# Reading a nanobody's interface with a hydrogenase maturation protease

The starting design is a 118-residue nanobody that sits across several loops and neighbouring helices of its target, a hydrogenase maturation protease from Actinomycetota.

Target sequence: MTGEVLVGGIGLPWLRDLDFGTKFIERVENLPWPEGVLLEDLSYAAHRVLHRLQEIVPSKVVLVGAMPRDVDPPGTVRRYRLDLTPPPPEEVHDRLSESVGGIIDLDHTLAVVRYWQALPVDTTVIEVEPEDRAFGLGFSDPVEQAVEEVLRLVREEVGVTGVPG

Starting nanobody: EVQLQESGGGLVQAGGSLRLSCAASGSISSDDNLGWYRQAPGKQREVVAVIYGGGITKYVDSVKGRFTISRDNAKNTVYLQMNSLKPEDTAVYYCNVKRMFRSSREEWGKGTLVTVSS

Co-folded model of the target and the binder:
């Protein structure tokens, strides 16, 4: 079915706040969502994400994850429309080379899928500034507190108008 | 989908060694992420060791240098070599695979008991 909206979580398993995208999807996927909204964990190699996007062919994508930008306090939520300008080929090559070990963060995934032009023009990123990036489970307090704001923004992007689920 | 079965648990004296195995009933992709968790009585389940699809490993500090995670993709099997075992390592050990896609995102084994006596 074409025209679906994909809400994708991108996280780094076992790296606390950096696993935000994965754990967010787990928490909210069973809430009521409008028909045609898919919530999926996209937390693996970028080529698998690319393949999944090519299968769904969504009309809109909302990507959720944690990414350190080091300019905002931990727990800060940032929403932006993704610039679909493909990155230079050397950046994609560098990103693929850096994926040794299978750890691919939000920026790696974005560079690869932009290069292959797999995203619809209506693509939004919602990201959280992490505090704790250590090996382990669970979020730091600031990132835990951000979950409700991220949910509100995702619901806004997919057309849920303020109704509690 | 994929079912995981642990083996190799048992009773061992402190200072001893055990090797846990986790066999998958279906195909595991070479880029899937695999881990071992443990749960001691009355405690929360904790992650112990992981191996990412590309081979990076990570360990909780309490086992670093004593435990080694590895995988054999041809046999769809992940291992945990546990050396210099201590009584505080006593727990039920669980195997875990993390996969892409909602319906197959994560699978757990049934667990195998490791008891370390002093």
């Amino acid at each position: 079915m074409t025209g679906e909206v994909l809400v994708g979580g991108i996280g780094l398993p076992w790296l606390r706040d950096l696993d935000f995208g994965t754990k967010f999807i787990e928490r909210v996927e069973n809430l009521p969502w409008p028909e045609g909204v898919l919530l999926e964990d996209l937390s693996y190699a970028a080529h698998r994400v690319l393949h999944r996007l090519q299968e769904i062919v969504p009309s809109k994508v909302v990507l959720v994850g944690a990414m350190p930008r080091d300019v905002d306090p931990p727990g800060t939520v940032r929403r932006y429309r993704l610039d679909l300008t493909p990155p230079p080929p050397e950046e994609v090559h560098d990103r693929l080379s850096e994926s040794v070990g299978g750890i691919i963060d939000l920026d790696h995934t974005l560079a690869v899928v932009r290069y292959w032009q797999a995203l619809p023009v209506d693509t939004t990123v919602i990201e959280v500034e992490p505090e704790d990036r250590a090996f382990g489970l669970g979020f730091s307090d600031p990132v835990e507190q951000a979950v409700e704001e991220v949910l509100r923004l995702v619901r806004e992007e997919v057309g849920v108008t303020g109704v509690p689920g | 989908e994929v079912q995981l079965q642990e083996s190799g648990g048992g009773l061992v004296q402190a200072g001893g060694s055990l090797r846990l195995s986790c066999a998958a009933s279906g195909s595991i992709s070479s880029d899937d992420n695999l881990g071992w968790y443990r749960q001691a009585p009355g405690k929360q389940r904790e992650v112990v060791a992981v191996i990412y699809g590309g081979g990076i490993t990570k360990y909780v500090d309490s086992v670093k240098g004593r435990f080694t995670i590895s995988r054999d993709n041809a046999k769809n099997t992940v291992y945990l070599q546990m050396n210099s075992l201590k009584p505080e390592d006593t727990a039920v050990y669980y195997c875990n695979v993390k996969r892409m896609f909602r319906s197959s995102r994560e699978e757990w084994g049934k667990g195998t008991l490791v008891t370390v006596s002093s």

All structures and binding effects here are predicted, and none of these binders has been made or tested. Numbering is sequential along each chain, not by an antibody scheme.

The binder's Asn33, Tyr37, Val47, Val50, Tyr52 and Lys98 surround target Trp14, while its Val47, Val50, Lys58 and Val60 meet target Phe135. In CDR1, Asp31 and Asp32 form salt bridges with target Arg48, and in CDR3, Arg102 and Arg105 pair with target Glu29.

Each step makes swaps in the current lead, the best binder so far, and is judged against it.

## Step 1: Gly35Asp + Val50His + Glu106Tyr

Q: Gly35 grazes target Trp14, Val50 rests against target Trp14 and Phe135, and Glu106 lies near the target's like-charged Glu26. Do these swaps damage the interface?

A: Yes, predicted binding suffers badly. No reliable pose emerges. Larger, polar side chains at 35 and 50 may fit poorly against the aromatic patch.

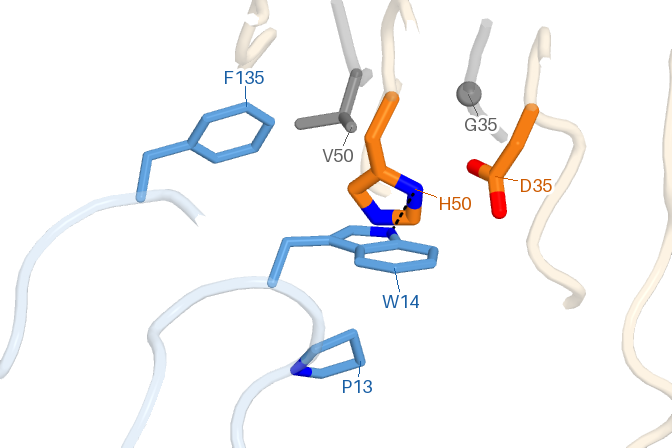
Val50His and Gly35Asp near target Pro13, Trp14 and Phe135, with old side chains gray, new ones orange and target residues blue. Only one of the repeated predictions is pictured each time, with dashes for its possible hydrogen bonds; the text follows the consensus of the predictions, so the two can differ.

## Step 2: Asp31Glu + Gly53Pro + Asn96Gln

Q: Asp31 hydrogen-bonds to target His47 and forms a salt bridge with target Arg48. Gly53 and Asn96 skim target Gly101 and Trp14, respectively. Do the swaps raise binding?

A: They don't; predicted binding is about flat, and the starting design stays. Glu31 keeps only a plain contact with Arg48, Gln96 has no steady partner, and Pro53 gains a backbone hydrogen bond with target Gly102. Gains and losses may cancel.

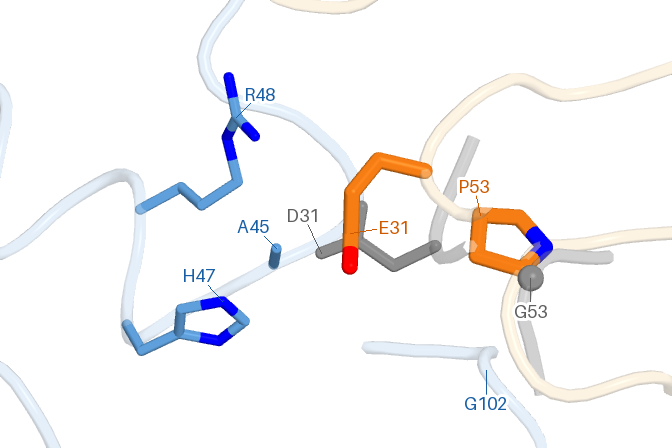
Asp31Glu and Gly53Pro with target Ala45, His47, Arg48 and Gly102.

## Step 3: Gly54Asn + Lys58Ile

Q: Gly54 shares a backbone hydrogen bond with target Gly101, and Lys58 lies against target Leu15 and Phe135. Does this pair improve complementarity?

A: Yes, modelled binding improves, and both swaps enter the current lead. Asn54 keeps the backbone bond, and Ile58 touches Phe135. Isoleucine plausibly suits that nonpolar ring better than charged lysine does, though either swap could be responsible.

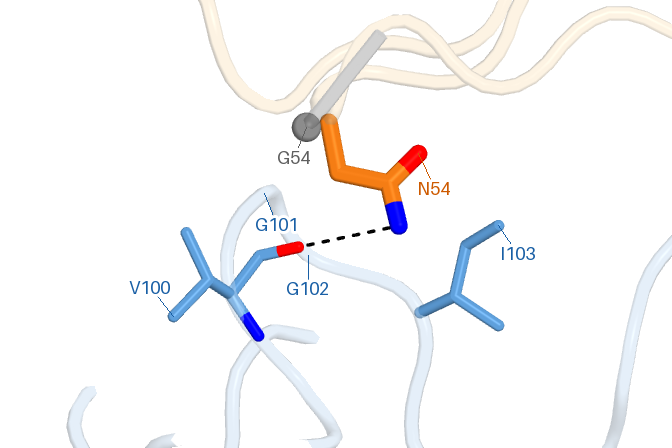
Gly54Asn beside target Val100, Gly101, Gly102 and Ile103.

## Step 4: Asn33Val + Gly53Lys + Ile56Thr

Q: Asn33 leans on target Trp14, Gly53 brushes target Gly101, and Ile56 meets target Ile103. In the model, do the swaps tighten or loosen the complex?

A: They loosen it greatly. The binder cannot be placed with confidence, so no contacts reveal which swap is responsible.

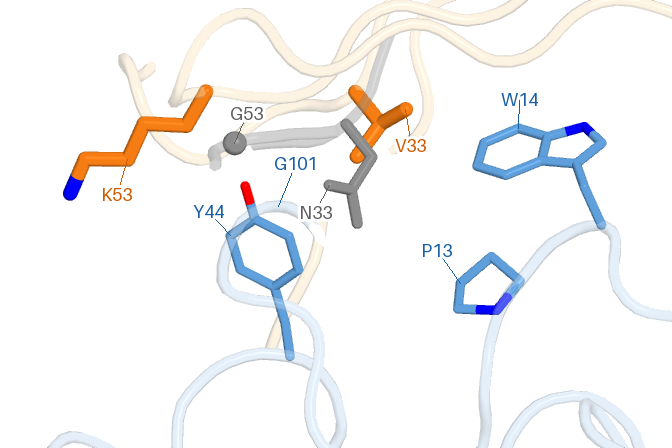
Asn33Val and Gly53Lys with target Pro13, Trp14, Tyr44 and Gly101.

## Step 5: Asp31Ile + Gly35Leu + Tyr52Trp

Q: Asp31 pairs with target Arg48, and Gly35 just reaches target Trp14. Tyr52 hydrogen-bonds to the backbone of target Pro13 and nestles against target Pro13, Trp14 and Ile103. Does this variant bind less well than the current lead?

A: Yes, it is predicted to bind far less well, and its pose is uncertain. Isoleucine cannot form a salt bridge, and leucine and tryptophan may crowd Trp14.

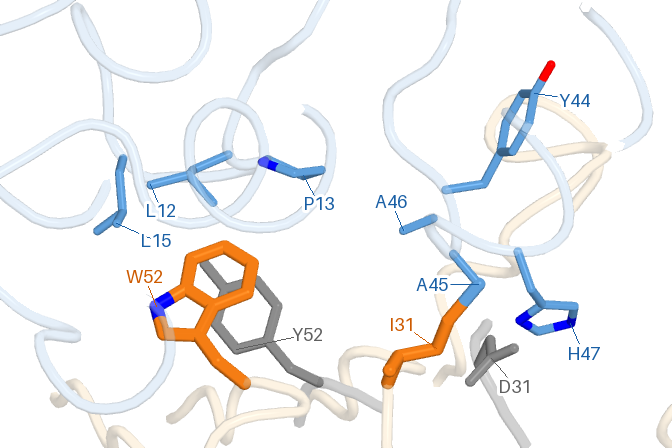
Tyr52Trp and Asp31Ile with target residues including Pro13, Leu15, Tyr44 and His47.

## Step 6: Tyr52Pro + Asn54Gly

Q: Tyr52 bonds to the backbone of target Pro13 and lies against target Trp14 and Ile103, while Asn54 has its backbone bond with target Gly101. Do these swaps harm the interface?

A: Yes, binding is expected to suffer severely, and no dependable pose results. Glycine at 54 already made that bond in the starting design, so suspicion falls on proline, which removes the aromatic ring and hydroxyl and constrains the backbone.

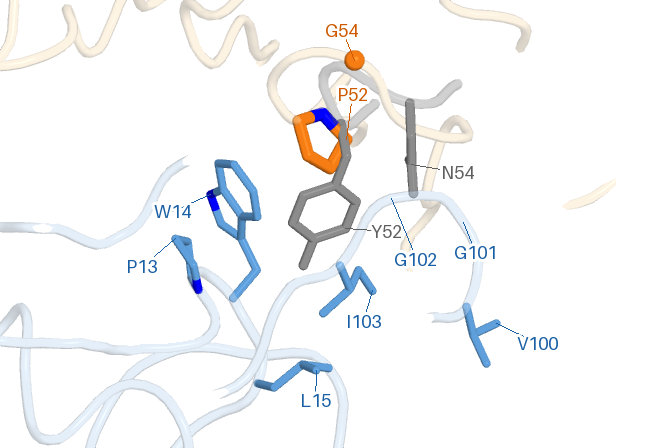
Tyr52Pro and Asn54Gly with target Pro13 to Leu15 and Val100 to Ile103.

## Step 7: Asp31Glu + Leu34Val + Phe101Asn

Q: Asp31 has its salt bridge with target Arg48. Leu34 grazes target Trp14, and Phe101 only skims target Asp41 and Tyr44. Do the swaps raise binding?

A: They do in the prediction, and all three are carried forward. Glu31 has no steady contact, Val34 still grazes Trp14, and Asn101 brushes Arg48. Binder Met100 trades target Arg48 for Gly102, and binder Tyr52 stops pressing on target Pro13 but keeps its hydrogen bond. These contacts don't readily explain the gain.

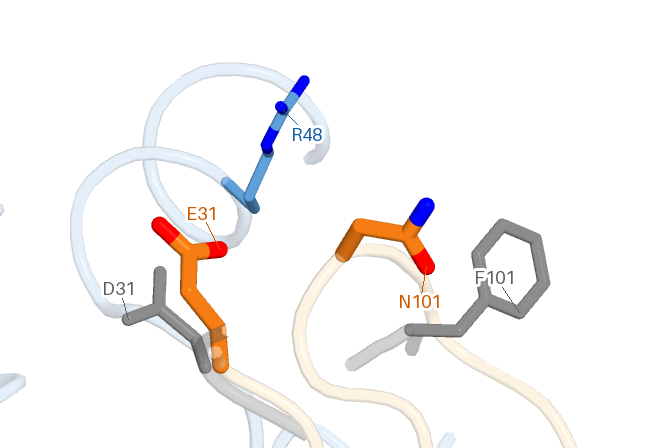
Phe101Asn and Asp31Glu near target Arg48, with the old binder laid onto the new pose.

## Step 8: Gly35Ile + Tyr59Thr

Q: Gly35 and Tyr59 make only glancing contact with target Trp14 and Phe135, respectively. Does replacing them improve complementarity?

A: No, computed binding worsens sharply, leaving no trustworthy pose. As in steps 1 and 5, position 35 gains a side chain, which suggests that glycine leaves room Trp14 needs. Thr59 may also contribute.

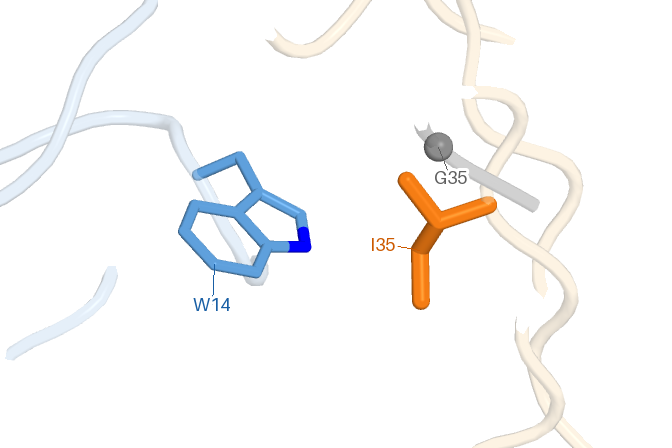
Gly35Ile beside target Trp14.

## Step 9: Tyr52Gln + Tyr59Ala + Asn101Tyr

Q: Tyr52 bonds to the backbone of target Pro13 and contacts target Trp14 and Ile103. Tyr59 and Asn101 lightly touch target Phe135 and Arg48, respectively. Do the swaps tighten or loosen the modelled complex?

A: They loosen it greatly. Gln52 hydrogen-bonds to Trp14 in place of tyrosine's contacts, Ala59 still skims Phe135, and Tyr101 settles against Arg48. Binder Glu31 and Lys98 gain salt bridges with target Arg48 and Asp41, but Lys98 leaves Trp14 and binder Met100 leaves target Gly102. The new polar links apparently cannot replace the lost fit around Trp14.

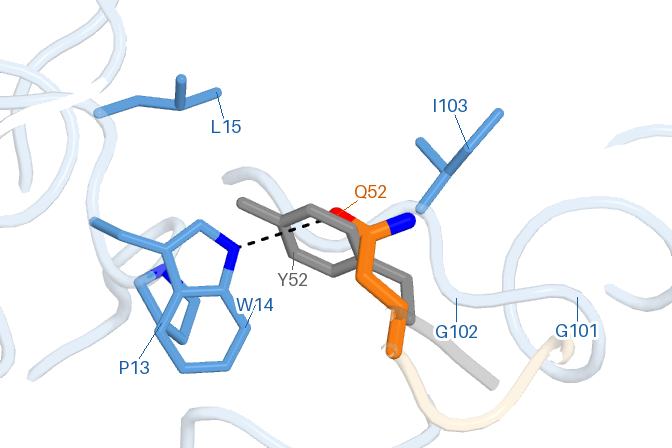
Tyr52Gln with target Pro13 to Leu15 and Gly101 to Ile103.

## Step 10: Val50Glu + Asn54Ala + Arg105Tyr

Q: Val50 sits against target Trp14 and Phe135, Asn54 rests on target Gly101, and Arg105 now scarcely reaches target Glu29. Does this variant bind less well than the current lead?

A: Yes, far less well in the model, which finds no convincing placement. A plausible cause is Glu50, since burying a charge against two aromatic rings is costly.

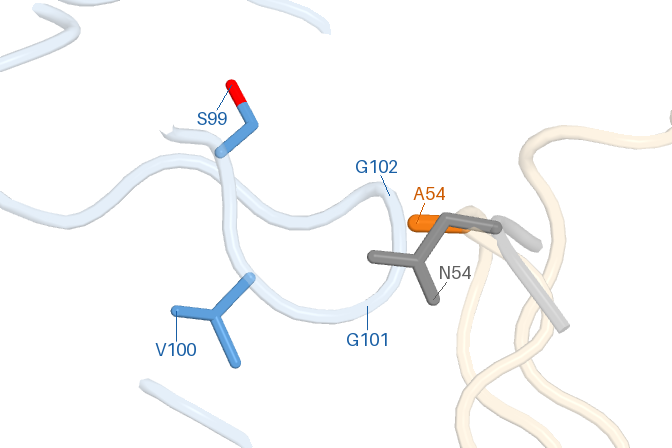
Asn54Ala beside target Ser99 to Gly102, with the variant laid onto the earlier design's pose.

## Step 11: Val50Ile + Ser103Asp

Q: Val50 contacts target Trp14 and Phe135. Ser103 hydrogen-bonds to the backbone of target Asp41 and lies against target Tyr44. Do these swaps damage the interface?

A: Yes, predicted binding suffers heavily. Ile50 keeps both aromatic partners, but Asp103 has no stable contact. New links from binder Glu31 and Met100 to target Arg48, and from binder Asn33 to target Gly102, don't compensate. Replacing serine's bond with a negative charge near Asp41 may be the cause, though isoleucine's extra bulk could also matter.

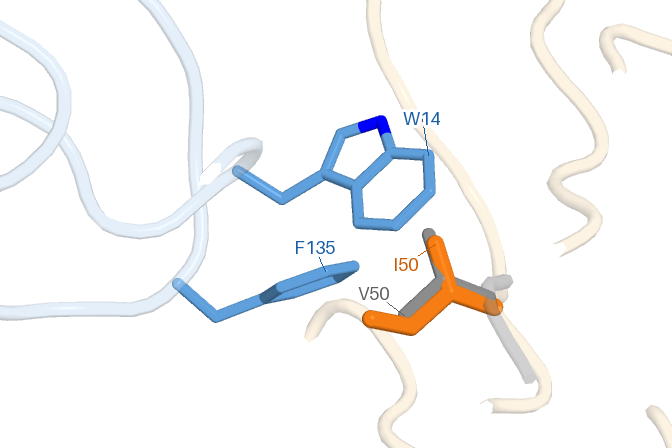
Val50Ile with target Trp14 and Phe135.

## Step 12: Tyr52Phe + Tyr59Phe + Met100Tyr

Q: Tyr52 bonds to target Pro13 and meets target Trp14 and Ile103, while Tyr59 grazes target Phe135. Met100 touches target Tyr44, Gly102 and Ile103 and shares a backbone hydrogen bond with target Ala45. Do the swaps improve complementarity?

A: No, modelled binding is far worse. Phe52 retains only Trp14, and Phe59 still grazes Phe135. Tyr100 rests on Ala45 and Gly102 without the backbone bond. The loss of hydrogen bonds at both 52 and 100 probably contributes.

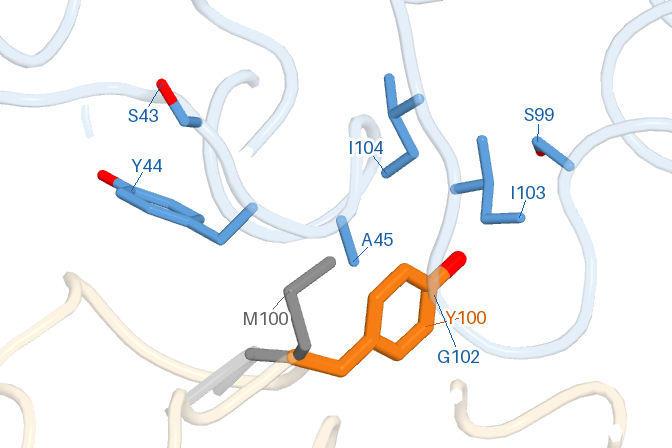
Met100Tyr with target residues including Tyr44, Ala45, Gly102 and Ile103.

## Step 13: Tyr52Arg + Ile56Leu + Arg102Tyr

Q: Tyr52 engages target Pro13, Trp14 and Ile103. Ile56 now has no steady partner, and Arg102 brushes target Tyr44. In the model, do the swaps tighten or loosen the complex?

A: They loosen it severely, and the pose is unresolved. Flexible, charged arginine probably cannot reproduce tyrosine's fit, in keeping with the earlier replacements at 52.

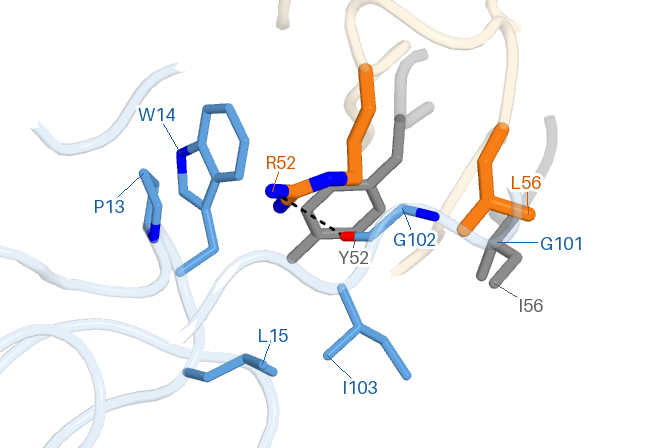
Tyr52Arg and Ile56Leu with target Pro13 to Leu15 and Gly101 to Ile103.

## Step 14: Asn33Thr + Tyr52Phe

Q: Both old residues lie against target Trp14, and Tyr52 also touches target Ile103 and bonds to target Pro13. Does this variant bind less well than the current lead?

A: Yes, it is expected to bind far less well, with no reliable pose. Phenylalanine lacks the hydroxyl that likely makes the Pro13 bond, and branched threonine may sit awkwardly beside Trp14. Their effects cannot be separated.

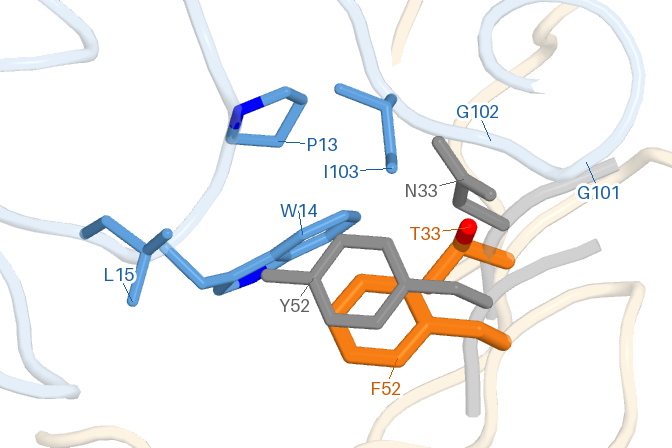
Tyr52Phe and Asn33Thr with target Pro13 to Leu15 and Gly101 to Ile103.

## Step 15: Met100Gln + Arg105Lys + Glu106Asp

Q: Met100 contacts target Tyr44, Gly102 and Ile103 and has a backbone bond with target Ala45. Arg105 hardly reaches target Glu29, and Glu106 sits near target Glu26. Is the variant a weaker binder than the current lead?

A: No, it is predicted to bind better, and it becomes the current lead. Gln100 keeps Tyr44 and the Ala45 bond, Lys105 forms a salt bridge with Glu29, and Asp106 makes no steady contact. Binder Asn54 no longer rests on target Gly101. Better charge matching may explain the gain, though no swap is isolated.

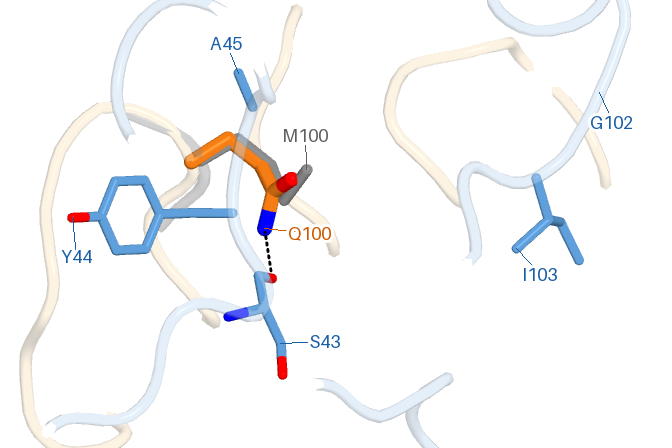
Met100Gln with target Ser43, Tyr44, Ala45, Gly102 and Ile103.

## Step 16: Asn33Lys + Gly35Phe

Q: Asn33 leans on target Trp14, which Gly35 only brushes. Do these swaps damage the interface?

A: Yes, predicted binding suffers badly, and no clear pose emerges. Both replacements are larger and probably crowd Trp14.

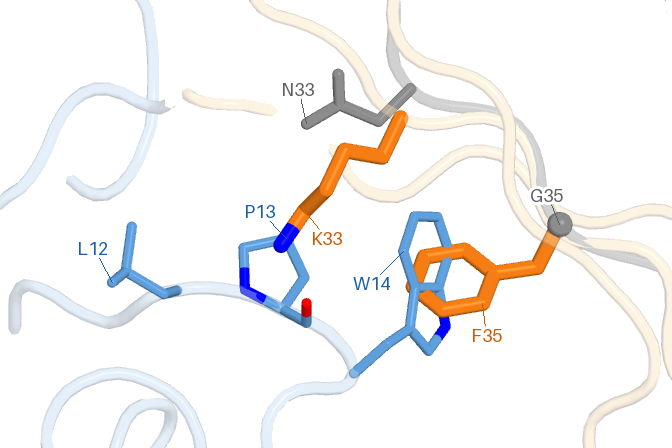
Asn33Lys and Gly35Phe near target Leu12, Pro13 and Trp14, with the variant laid onto the earlier design's pose.

## The resulting design

The best design comes from step 15 and carries Asp31Glu + Leu34Val + Gly54Asn + Lys58Ile + Met100Gln + Phe101Asn + Arg105Lys + Glu106Asp. It is predicted to bind far better than the start, with a confidently modelled interface.

Final nanobody: EVQLQESGGGLVQAGGSLRLSCAASGSISSEDNVGWYRQAPGKQREVVAVIYGNGITIYVDSVKGRFTISRDNAKNTVYLQMNSLKPEDTAVYYCNVKRQNRSSKDEWGKGTLVTVSS

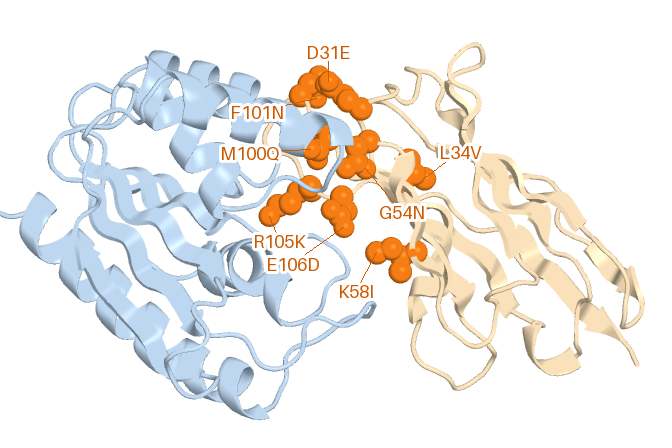
The whole final complex, with the target pale blue, the binder pale orange and side chains that differ from the start as orange spheres.

## What this target wants from a binder

The predictions favor a close fit around target Trp14, supplied by binder Asn33, Val47, Val50, Tyr52 and Lys98, with a hydrogen bond from Tyr37. Tyrosine seems especially suited to 52, offering both a ring and a bond to the backbone of target Pro13. Against target Phe135, they favor modest nonpolar side chains: binder Val47, Val50, Ile58 and Val60.

Around this core, the favored design is polar. Binder Asn54, Gln100 and Ser103 hydrogen-bond to the target backbone at Gly102, Ala45 and Asp41, respectively. In the final model, acidic Glu31 pairs with target Arg48, and basic Lys105 with target Glu29.

The predictions argue against giving binder Gly35 a side chain, replacing Asn33 or Tyr52, adding bulk or charge at 50, or placing an acid at 103. Each of these changes comes only alongside other swaps, so the cautions are inferences, best supported at positions 35 and 52.